The binder covered a patch of the target where exposed β-strands run alongside an α-helix, a surface of histidines, tyrosines and small alanines with charged residues on the helix. The target was a vanillate O-demethylase oxidoreductase from Burkholderiaceae, a member of flavodoxin reductase (ferredoxin-NADPH reductase) family 1, and the sequence used may be just one domain of it. The binder was a nanobody (VHH) of 126 residues. All structures and all changes in binding described here were computed, and none was measured.

Target sequence: MSDSSQKALLFAAGIGITPLLAMAQELAFNQRPFDLHYFARSTEFAAFQDRLSNMEHSGNVHYHYGLTPEATERAVGYAVEAVPSNTHAYCCGPTAFMDVVVAHARQWIYPGNIHLEYF

Starting nanobody: QVQLVESGGGLVQAGDSLRLSCAASGRTFDINSMAWFRQAPGKEREFVAAINFIGGKTYYADSVRGRFTISKDNAKNTVNLRMNSLKSEDTAIYYCAASELNYLGGGNIERIFDYWGQGTQVTVSS

Predicted complex (target, then binder):
């Protein structure tokens, strides 16, 4: 995980929340800034709600429930728009989700700073 | 493809309460959030309140927190804004807006809203 002072961007979908939650908890413990974007079908399918809500005071946790694929792509696009190119982005989820995140993030972020976490 | 119609505006006195309603029709199945904005004469349009349909989380501008309540009527595609303890500075045209995205808070929020109503005038006299 980068030592950059830039706010880290974390994109999780479905069970991909598990590795990114651990990363977010480490960032929160070290008082490092981050935005966590968690995509799930509904609140009924969202994992780790208690742990996620506890982190809302340490960083920005953004819940995206029930979005269509098209809305998911728009939400990802807005999240990476105009961020500094030396930002670090971390992504974990189904392959289609990770493809969307990479496609949008590479418009703004150096490719070497886009990290895929496989589950 | 989504039409929004506001109702409930009018002239009231300071301290009064008023309830605005926004009815959504058309292709509403992909709408995930709705919000109220307002614009006073000579000012930029500003955020008032928002509600996410899944999870029911609400957000309020600091200027209205504790006085205004946003809610959704699930039996109808209607979002309401109950406005209590109205002040003259609440005078504005109130607009209903809807998005296929969830509202997340923060500063540049108008751009996520795809659909807007025509607005309803609220006037608060002292």
């Amino acid at each position: 995980m980068s030592d950059s002072s830039q706010k880290a961007l974390l994109f999780a979908a479905g069970i991909g929340i598990t590795p990114l939650l651990a990363m977010a908890q480490e960032l929160a413990f070290n008082q490092r800034p981050f935005d966590l974007h968690y995509f799930a079908r509904s609140t009924e399918f969202a994992a780790f709600q208690d742990r996620l809500s506890n982190m809302e005071h340490s960083g920005n946790v953004h819940y995206h429930y029930g979005l269509t694929p098209e809305a998911t792509e728009r939400a990802v696009g807005y999240a990476v728009e105009a961020v500094p190119s030396n930002t670090h982005a971390y992504c974990c989820g189904p392959t289609a989700f990770m493809d969307v995140v990479v496609a949008h993030a590479r418009q703004w972020i150096y490719p070497g700073n886009i990290h895929l976490e496989y589950f | 493809q989504v039409q929004l119609v506001e109702s409930g505006g009018g002239l009231v006195q300071a301290g009064d309460s008023l309830r605005l309603s926004c009815a959504a029709s058309g292709r509403t199945f992909d709408i995930n959030s709705m919000a109220w904005f307002r614009q006073a004469p000579g000012k930029e349009r500003e955020f008032v309140a928002a509600i996410n349909f899944i999870g029911g989380k609400t957000y309020y501008a600091d200027s209205v927190r504790g006085r205004f309540t946003i809610s959704k009527d699930n039996a109808k595609n209607t979002v309401n804004l109950r406005m209590n303890s109205l002040k003259s500075e609440d005078t504005a045209i109130y607009y209903c807006a809807a998005s296929e995205l969830n509202y997340l808070g923060g500063g540049n929020i108008e751009r996520i809203f795809d659909y807007w109503g025509q607005g309803t005038q609220v006037t608060v006299s002292s």

Residues were numbered sequentially along each chain, without an antibody numbering scheme. In the starting model, CDR3 made most of the contacts. Its Leu101, Arg111, Ile112 and Asp114 met the target helix that carries Arg74, Tyr78 and Glu81, while its Asn102 and Leu104 met the strand running through target His62, Tyr63 and His64. From CDR2, Ile54 rested against target Ser42 and Tyr65. Each variant was made from the working design, the best one so far, and compared with it.

G55K, in CDR2, gave a predicted loss. Binder Gly55 had only grazed target Thr43, and with lysine there the complex could no longer be modelled with confidence. A long, charged side chain may have been hard to accommodate in the starting arrangement, but so faint an original contact did not explain the result.

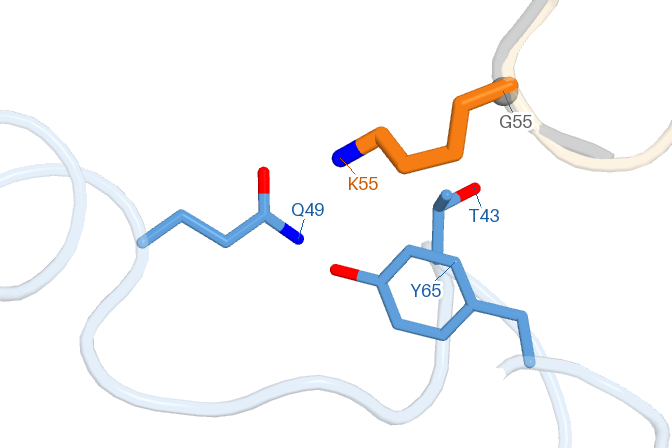
G55K laid onto the earlier design's pose near target Thr43, Gln49 and Tyr65, with the old side chain in gray, the new one in orange and target residues in blue. In every panel, a dashed line is a polar contact in that particular model; the discussion ignores those that don't recur across predictions.

L101P, in CDR3, also produced a predicted loss. The binder's leucine had lain against Ala71, Arg74, Ala75 and Tyr78 of the target helix, whereas the proline variant had no reliable placement. Alanines leave room on a helix face for a partner's hydrophobic side chain. Proline probably reached too little of that space, and it would also have constrained the loop's backbone.

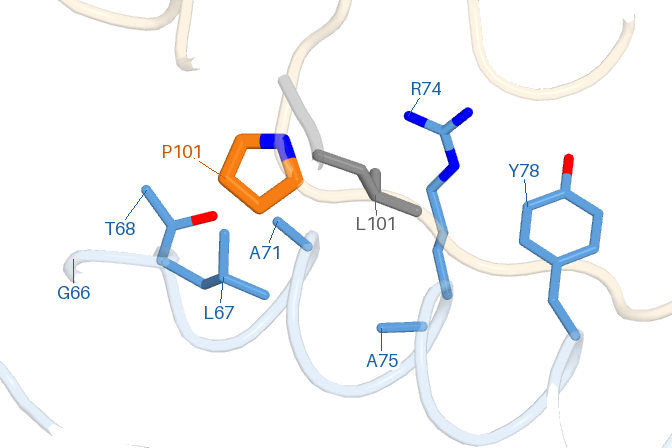
L101P overlaid on the earlier pose, beside target Ala71, Arg74, Ala75 and Tyr78.

I54V left predicted binding essentially unchanged. In CDR2, the isoleucine had touched target Ser42 and Tyr65, and the valine, one carbon shorter, kept only Tyr65. This suggested that a branched hydrophobic group against the tyrosine was sufficient and that the serine contact added little. With no advantage from valine, the working design kept Ile54.

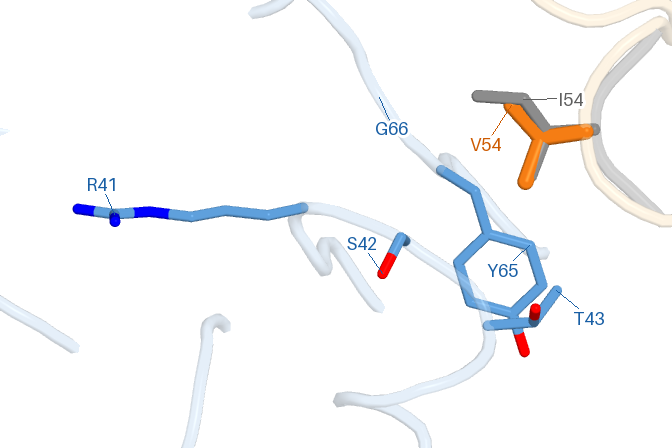
I54V, with target Ser42 and Tyr65 among the residues drawn.

With N32D, in CDR1, the prediction was a loss. Binder Asn32 had sat at the margin of the interface, brushing target Tyr65, Gly66 and Leu67, and the aspartate variant gave no dependable complex. The two side chains are nearly the same size, so the cost may have come from placing a negative charge beside an uncharged stretch of the target.

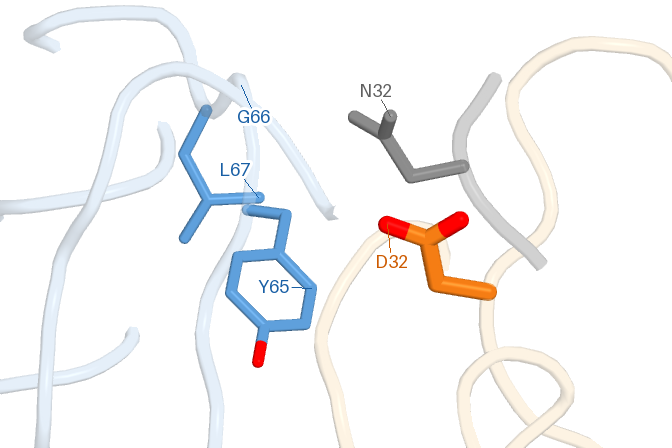
N32D next to target Tyr65, Gly66 and Leu67.

R111D reversed a charge in CDR3 and brought a predicted loss. The binder's arginine had lain along target Tyr78 and formed a salt bridge with Glu81. After the change, the nanobody's position was uncertain. Aspartate is too short to cover the ring in the same way, and it would be expected to repel the glutamate that arginine had attracted.

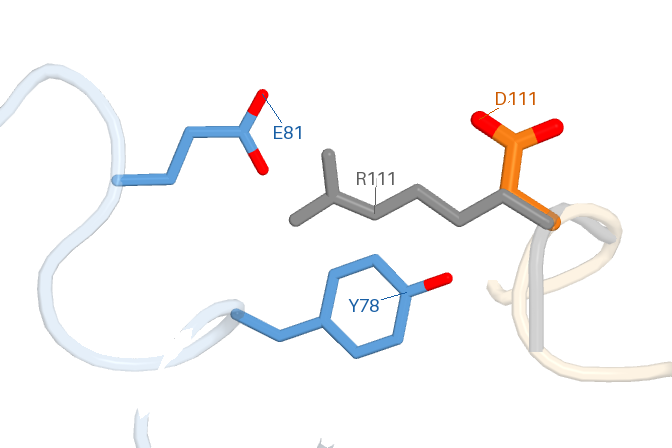
R111D superimposed on the earlier pose, with target Tyr78 and Glu81.

A predicted loss followed L101S as well. In place of the binder leucine's packing against target Ala71, Arg74, Ala75 and Tyr78, no trustworthy interface emerged. Serine does not restrict the backbone as proline does, so the simplest reading of both variants was that this part of the helix needed a nonpolar side chain long enough to cover it.

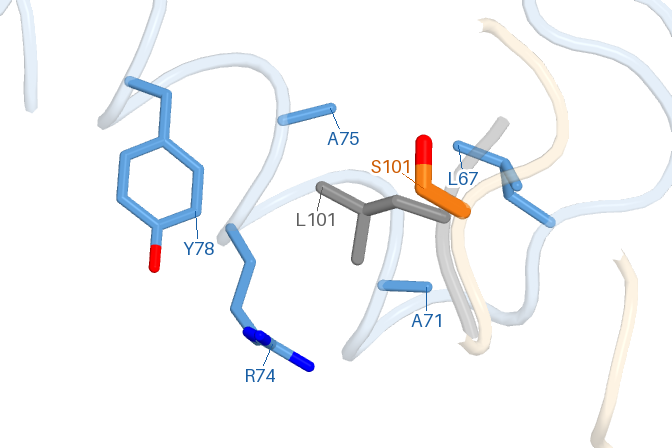
L101S placed on the earlier pose, near target Leu67, Ala71, Arg74, Ala75 and Tyr78.

N102Q lengthened a CDR3 side chain by one methylene and resulted in a predicted loss. Binder Asn102 had been hydrogen bonded to the backbone of target Tyr63, and the glutamine variant could not be docked convincingly. Backbone groups in a strand have little freedom to move toward a partner, so the same amide on a longer arm probably missed the required geometry.

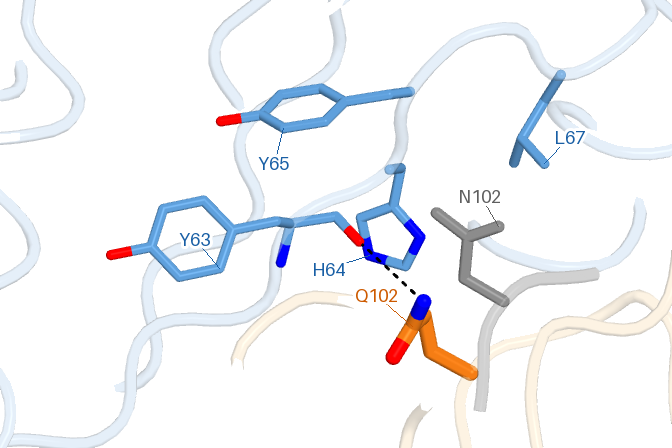
N102Q beside target Tyr63, His64, Tyr65 and Leu67.

For L101W, the outcome was a predicted loss. The binder leucine's contacts with target Ala71, Arg74, Ala75 and Tyr78 gave way to an unreliable model. Tryptophan offers ample hydrophobic surface, but its broad, rigid ring may not have fitted between the larger side chains flanking the alanines. Together with proline and serine, it pointed to a site that selected for size and shape as well as hydrophobicity.

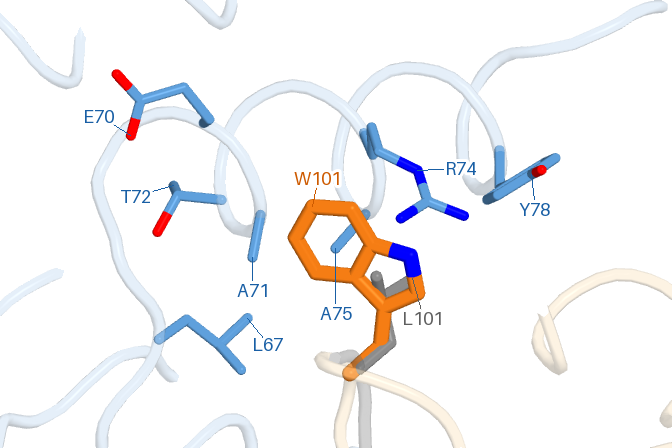
L101W laid onto the earlier pose, among target residues including Ala71, Arg74, Ala75 and Tyr78.

E100Y, in CDR3, led to a predicted loss. Binder Glu100 had made only glancing contact with target Leu67, Ala71 and Arg74, yet the tyrosine variant had no well-defined binding mode. Removing a negative charge near the arginine could have mattered, as could the added bulk, and this variant did not separate the two.

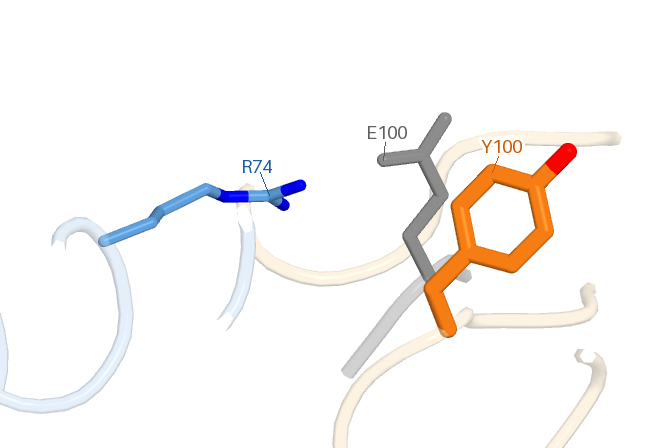
E100Y near target Arg74.

R111F came out as a predicted loss. Where the binder's arginine had engaged both target Tyr78 and Glu81, phenylalanine left the placement in doubt. An aromatic ring could in principle pack against the tyrosine, but it cannot pair with the glutamate. Avoiding the charge repulsion of aspartate was therefore apparently not enough.

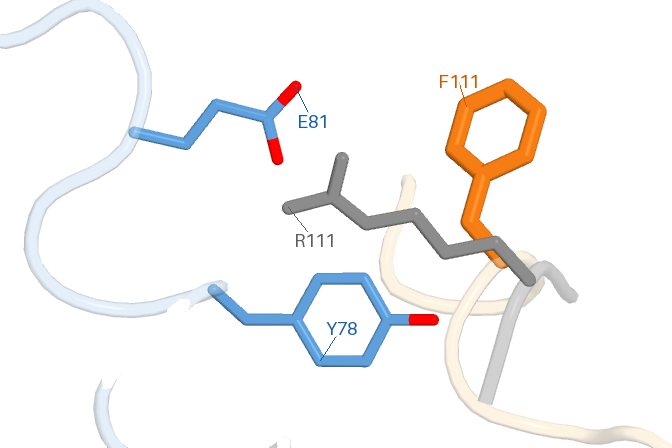
R111F with target Tyr78 and Glu81.

N52L, in CDR2, gave a large predicted gain and became the working design. Neither the old asparagine nor the new leucine made a consistent contact with the target, but the nanobody shifted on the surface. Binder Ile54 gained packing against target Tyr63, and binder Glu100 now touched Ala71 and formed a salt bridge with Arg74. Meanwhile, binder Leu104 lost its contacts with target His62 and His64.

The effect thus appeared to be indirect. Leucine may have altered how CDR2 packed within the nanobody and so favored a better seating of the loops, although the contacts did not reveal the cause of the shift.

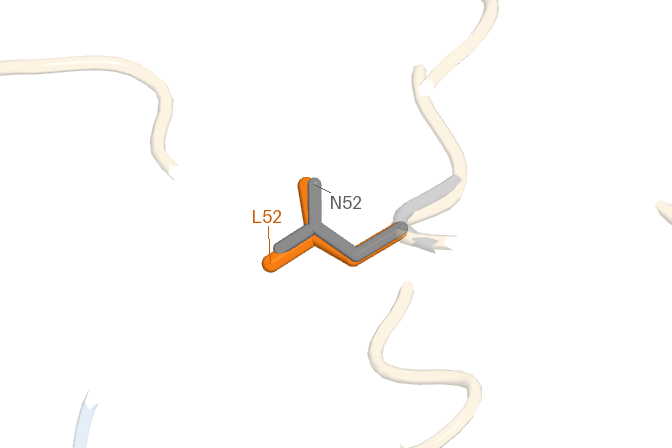
N52L, with the old binder laid onto the new pose and no target residue close enough to be drawn.

Y103V, made in CDR3 of this new working design, caused a large predicted loss. Binder Tyr103 had packed against target His37, His62 and His64 on the strands and against Tyr78 and Ala79 on the helix. With valine, no credible complex was obtained. The tyrosine's long, flat side chain spanned both parts of the site, and a small branched residue probably left that aromatic-rich space unfilled.

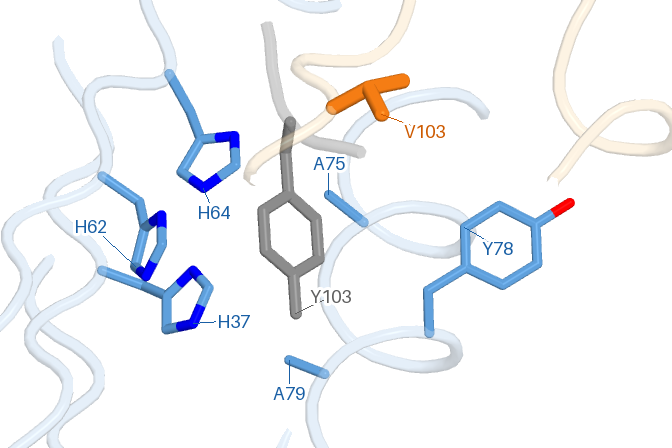
Y103V overlaid on the earlier pose, surrounded by target His37, His62, His64, Ala75, Tyr78 and Ala79.

E100D made no appreciable difference to predicted binding. The binder's shorter aspartate kept the salt bridge with target Arg74 but gave up the glutamate's packing on Ala71. Elsewhere, binder Leu101 gained contact with target Ala75, while binder Ile112 lost a backbone hydrogen bond to Arg74. Set beside the earlier tyrosine variant, this suggested that an acidic group suited the position and that its exact length mattered less. Glu100 was retained.

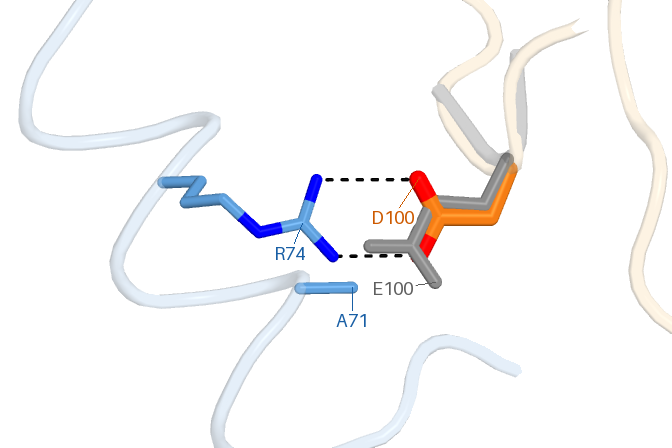
E100D beside target Ala71 and Arg74.

R111L incurred a large predicted loss. The binder's arginine had still been lying on target Tyr78 and pairing with Glu81, and the leucine variant could not be positioned with any certainty. Leucine can mimic part of arginine's aliphatic stem but has no charged tip. Aspartate, phenylalanine and leucine all lacked the positive charge, which made the salt bridge a likely common factor, although arginine's reach may also have counted.

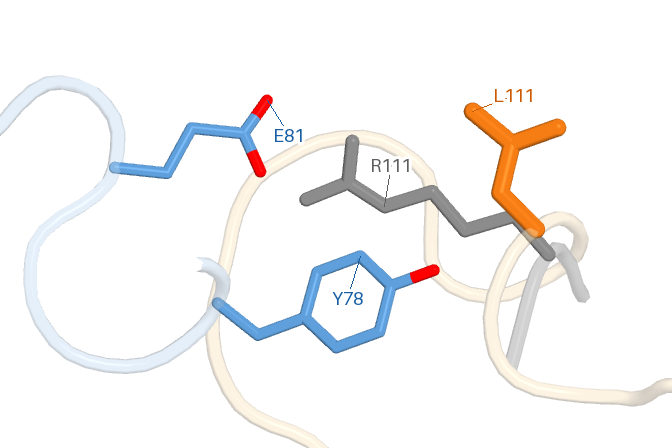
R111L facing target Tyr78 and Glu81.

G55K, tried again with N52L now present, yielded a predicted gain and was carried into the working design. Binder Gly55 had had no stable contact with the target in this background. The lysine hydrogen bonded to target Ser53 and lay against Tyr63, and binder Leu101 gained packing on Ala75. Lysine suits such a spot because its methylenes can rest on a ring while its amino group reaches a polar partner.

The same change had been a predicted loss in the starting design. The shift that accompanied N52L had probably brought position 55 to a place where the side chain could be useful, showing how a change's effect can depend on the pose it enters.

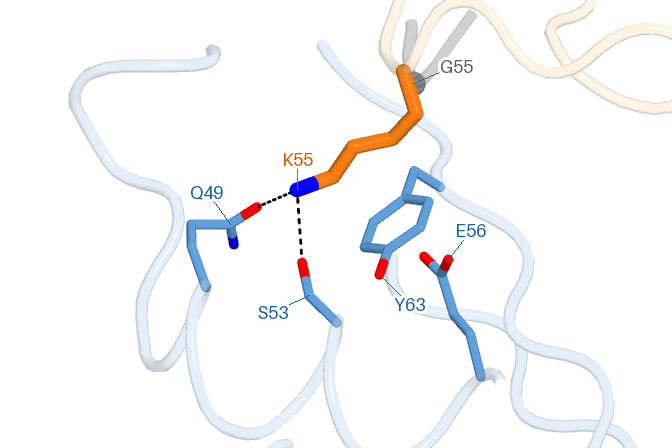
G55K with target Gln49, Ser53, Glu56 and Tyr63.

With N102P, the working design suffered a large predicted loss. Binder Asn102 had kept its hydrogen bond to the backbone of target Tyr63, and the proline variant gave no convincing arrangement. Proline has no hydrogen bond donor. Its ring may also have distorted CDR3 between Leu101 and Tyr103, both of which packed closely on the target.

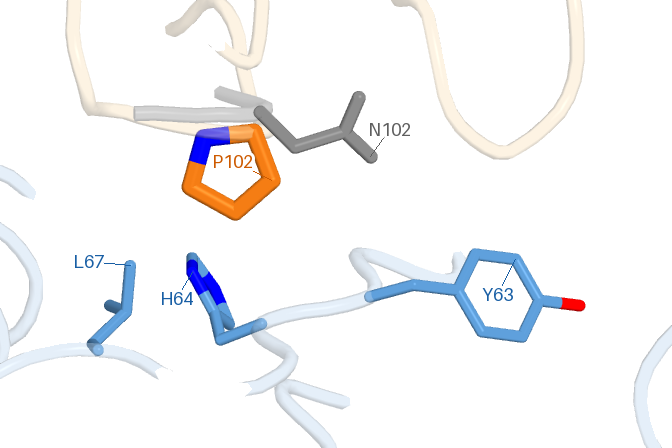
N102P superimposed on the earlier pose, near target Tyr63, His64 and Leu67.

N102V likewise gave a large predicted loss. The binder's hydrogen bond to target Tyr63 disappeared, and the nanobody was modelled in a different pose near the target's C-terminus. There its Val102 touched target Gly112 and His115 and made backbone-to-backbone hydrogen bonds with target Ile114 and Leu116. Valine's side chain cannot hydrogen bond, which plausibly undermined the original placement, and the new contacts did not compensate.

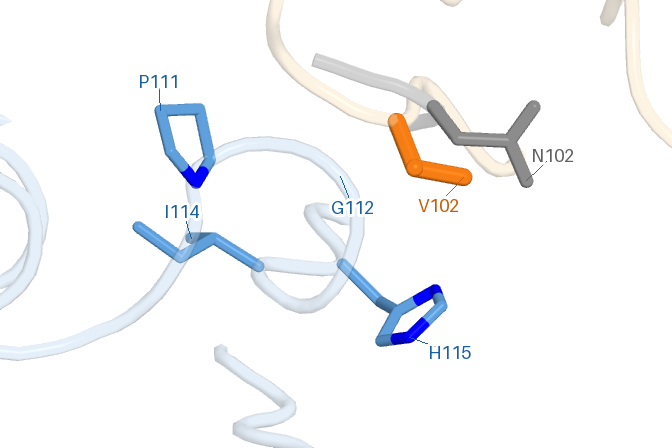
N102V, with the old binder laid onto the new pose beside target Pro111, Gly112, Ile114 and His115.

N102D registered a predicted loss, smaller than with proline or valine. The binder's aspartate stayed near target Tyr63 but made only faint contact, without the backbone hydrogen bond. Aspartate preserves asparagine's size while replacing its donor NH2 with an acceptor oxygen. Taken with the other variants here, this suggested that the strand needed a side-chain donor at asparagine's particular reach.

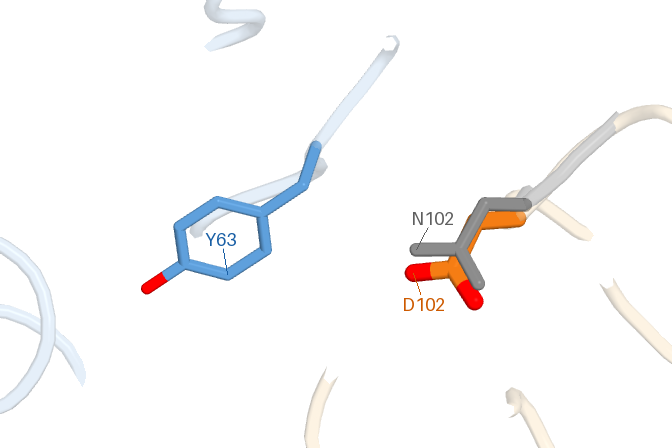
N102D next to target Tyr63.

The best design overall was N52L/G55K, which showed a large predicted gain over the starting nanobody and had a confidently modelled interface.

Final nanobody: QVQLVESGGGLVQAGDSLRLSCAASGRTFDINSMAWFRQAPGKEREFVAAILFIKGKTYYADSVRGRFTISKDNAKNTVNLRMNSLKSEDTAIYYCAASELNYLGGGNIERIFDYWGQGTQVTVSS

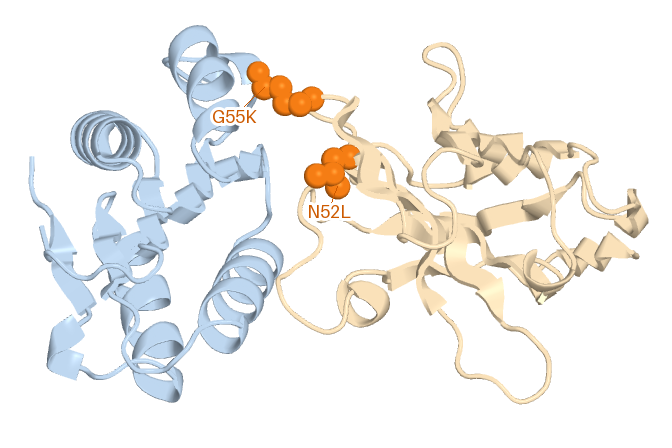
The whole final complex, with the target in pale blue, the binder in pale orange and the side chains that differ from the start as orange spheres.

The predictions favored a binder whose CDR3 held the target's helix and strands together through three consecutive residues. Position 101 called for a medium-sized aliphatic side chain, leucine, against target Leu67, Ala71, Ala75 and Tyr78. Position 102 called for asparagine's short amide at the backbone of target Tyr63. Position 103 was better served by tyrosine's large ring than by valine, among target His37, His62, His64, Tyr78 and Ala79.

Along the helix, the models favored complementary charge. Binder Arg111 paired with target Glu81 while packing on Tyr78 and hydrogen bonding to it through the backbone. Binder Ile112 also covered Tyr78 and made a backbone hydrogen bond to Arg74, which formed a salt bridge with binder Asp114, though positions 112 and 114 were never varied. Either acid was tolerated at position 100, although Glu100 was not among the final model's main contacts. In CDR2, the predictions favored a branched hydrophobic residue at 54 against target Tyr65, leucine at 52 for its apparent effect on the pose, and, with that leucine present, lysine at 55 reaching target Ser53 and Tyr63.

The changes to avoid, on these predictions, were shrinking or enlarging Leu101, altering the length or donor group of Asn102, trimming Tyr103, removing the positive charge at 111, and placing tyrosine at 100 or aspartate at 32. The predicted gains came from keeping the CDR3 sequence intact and adjusting CDR2 beside it.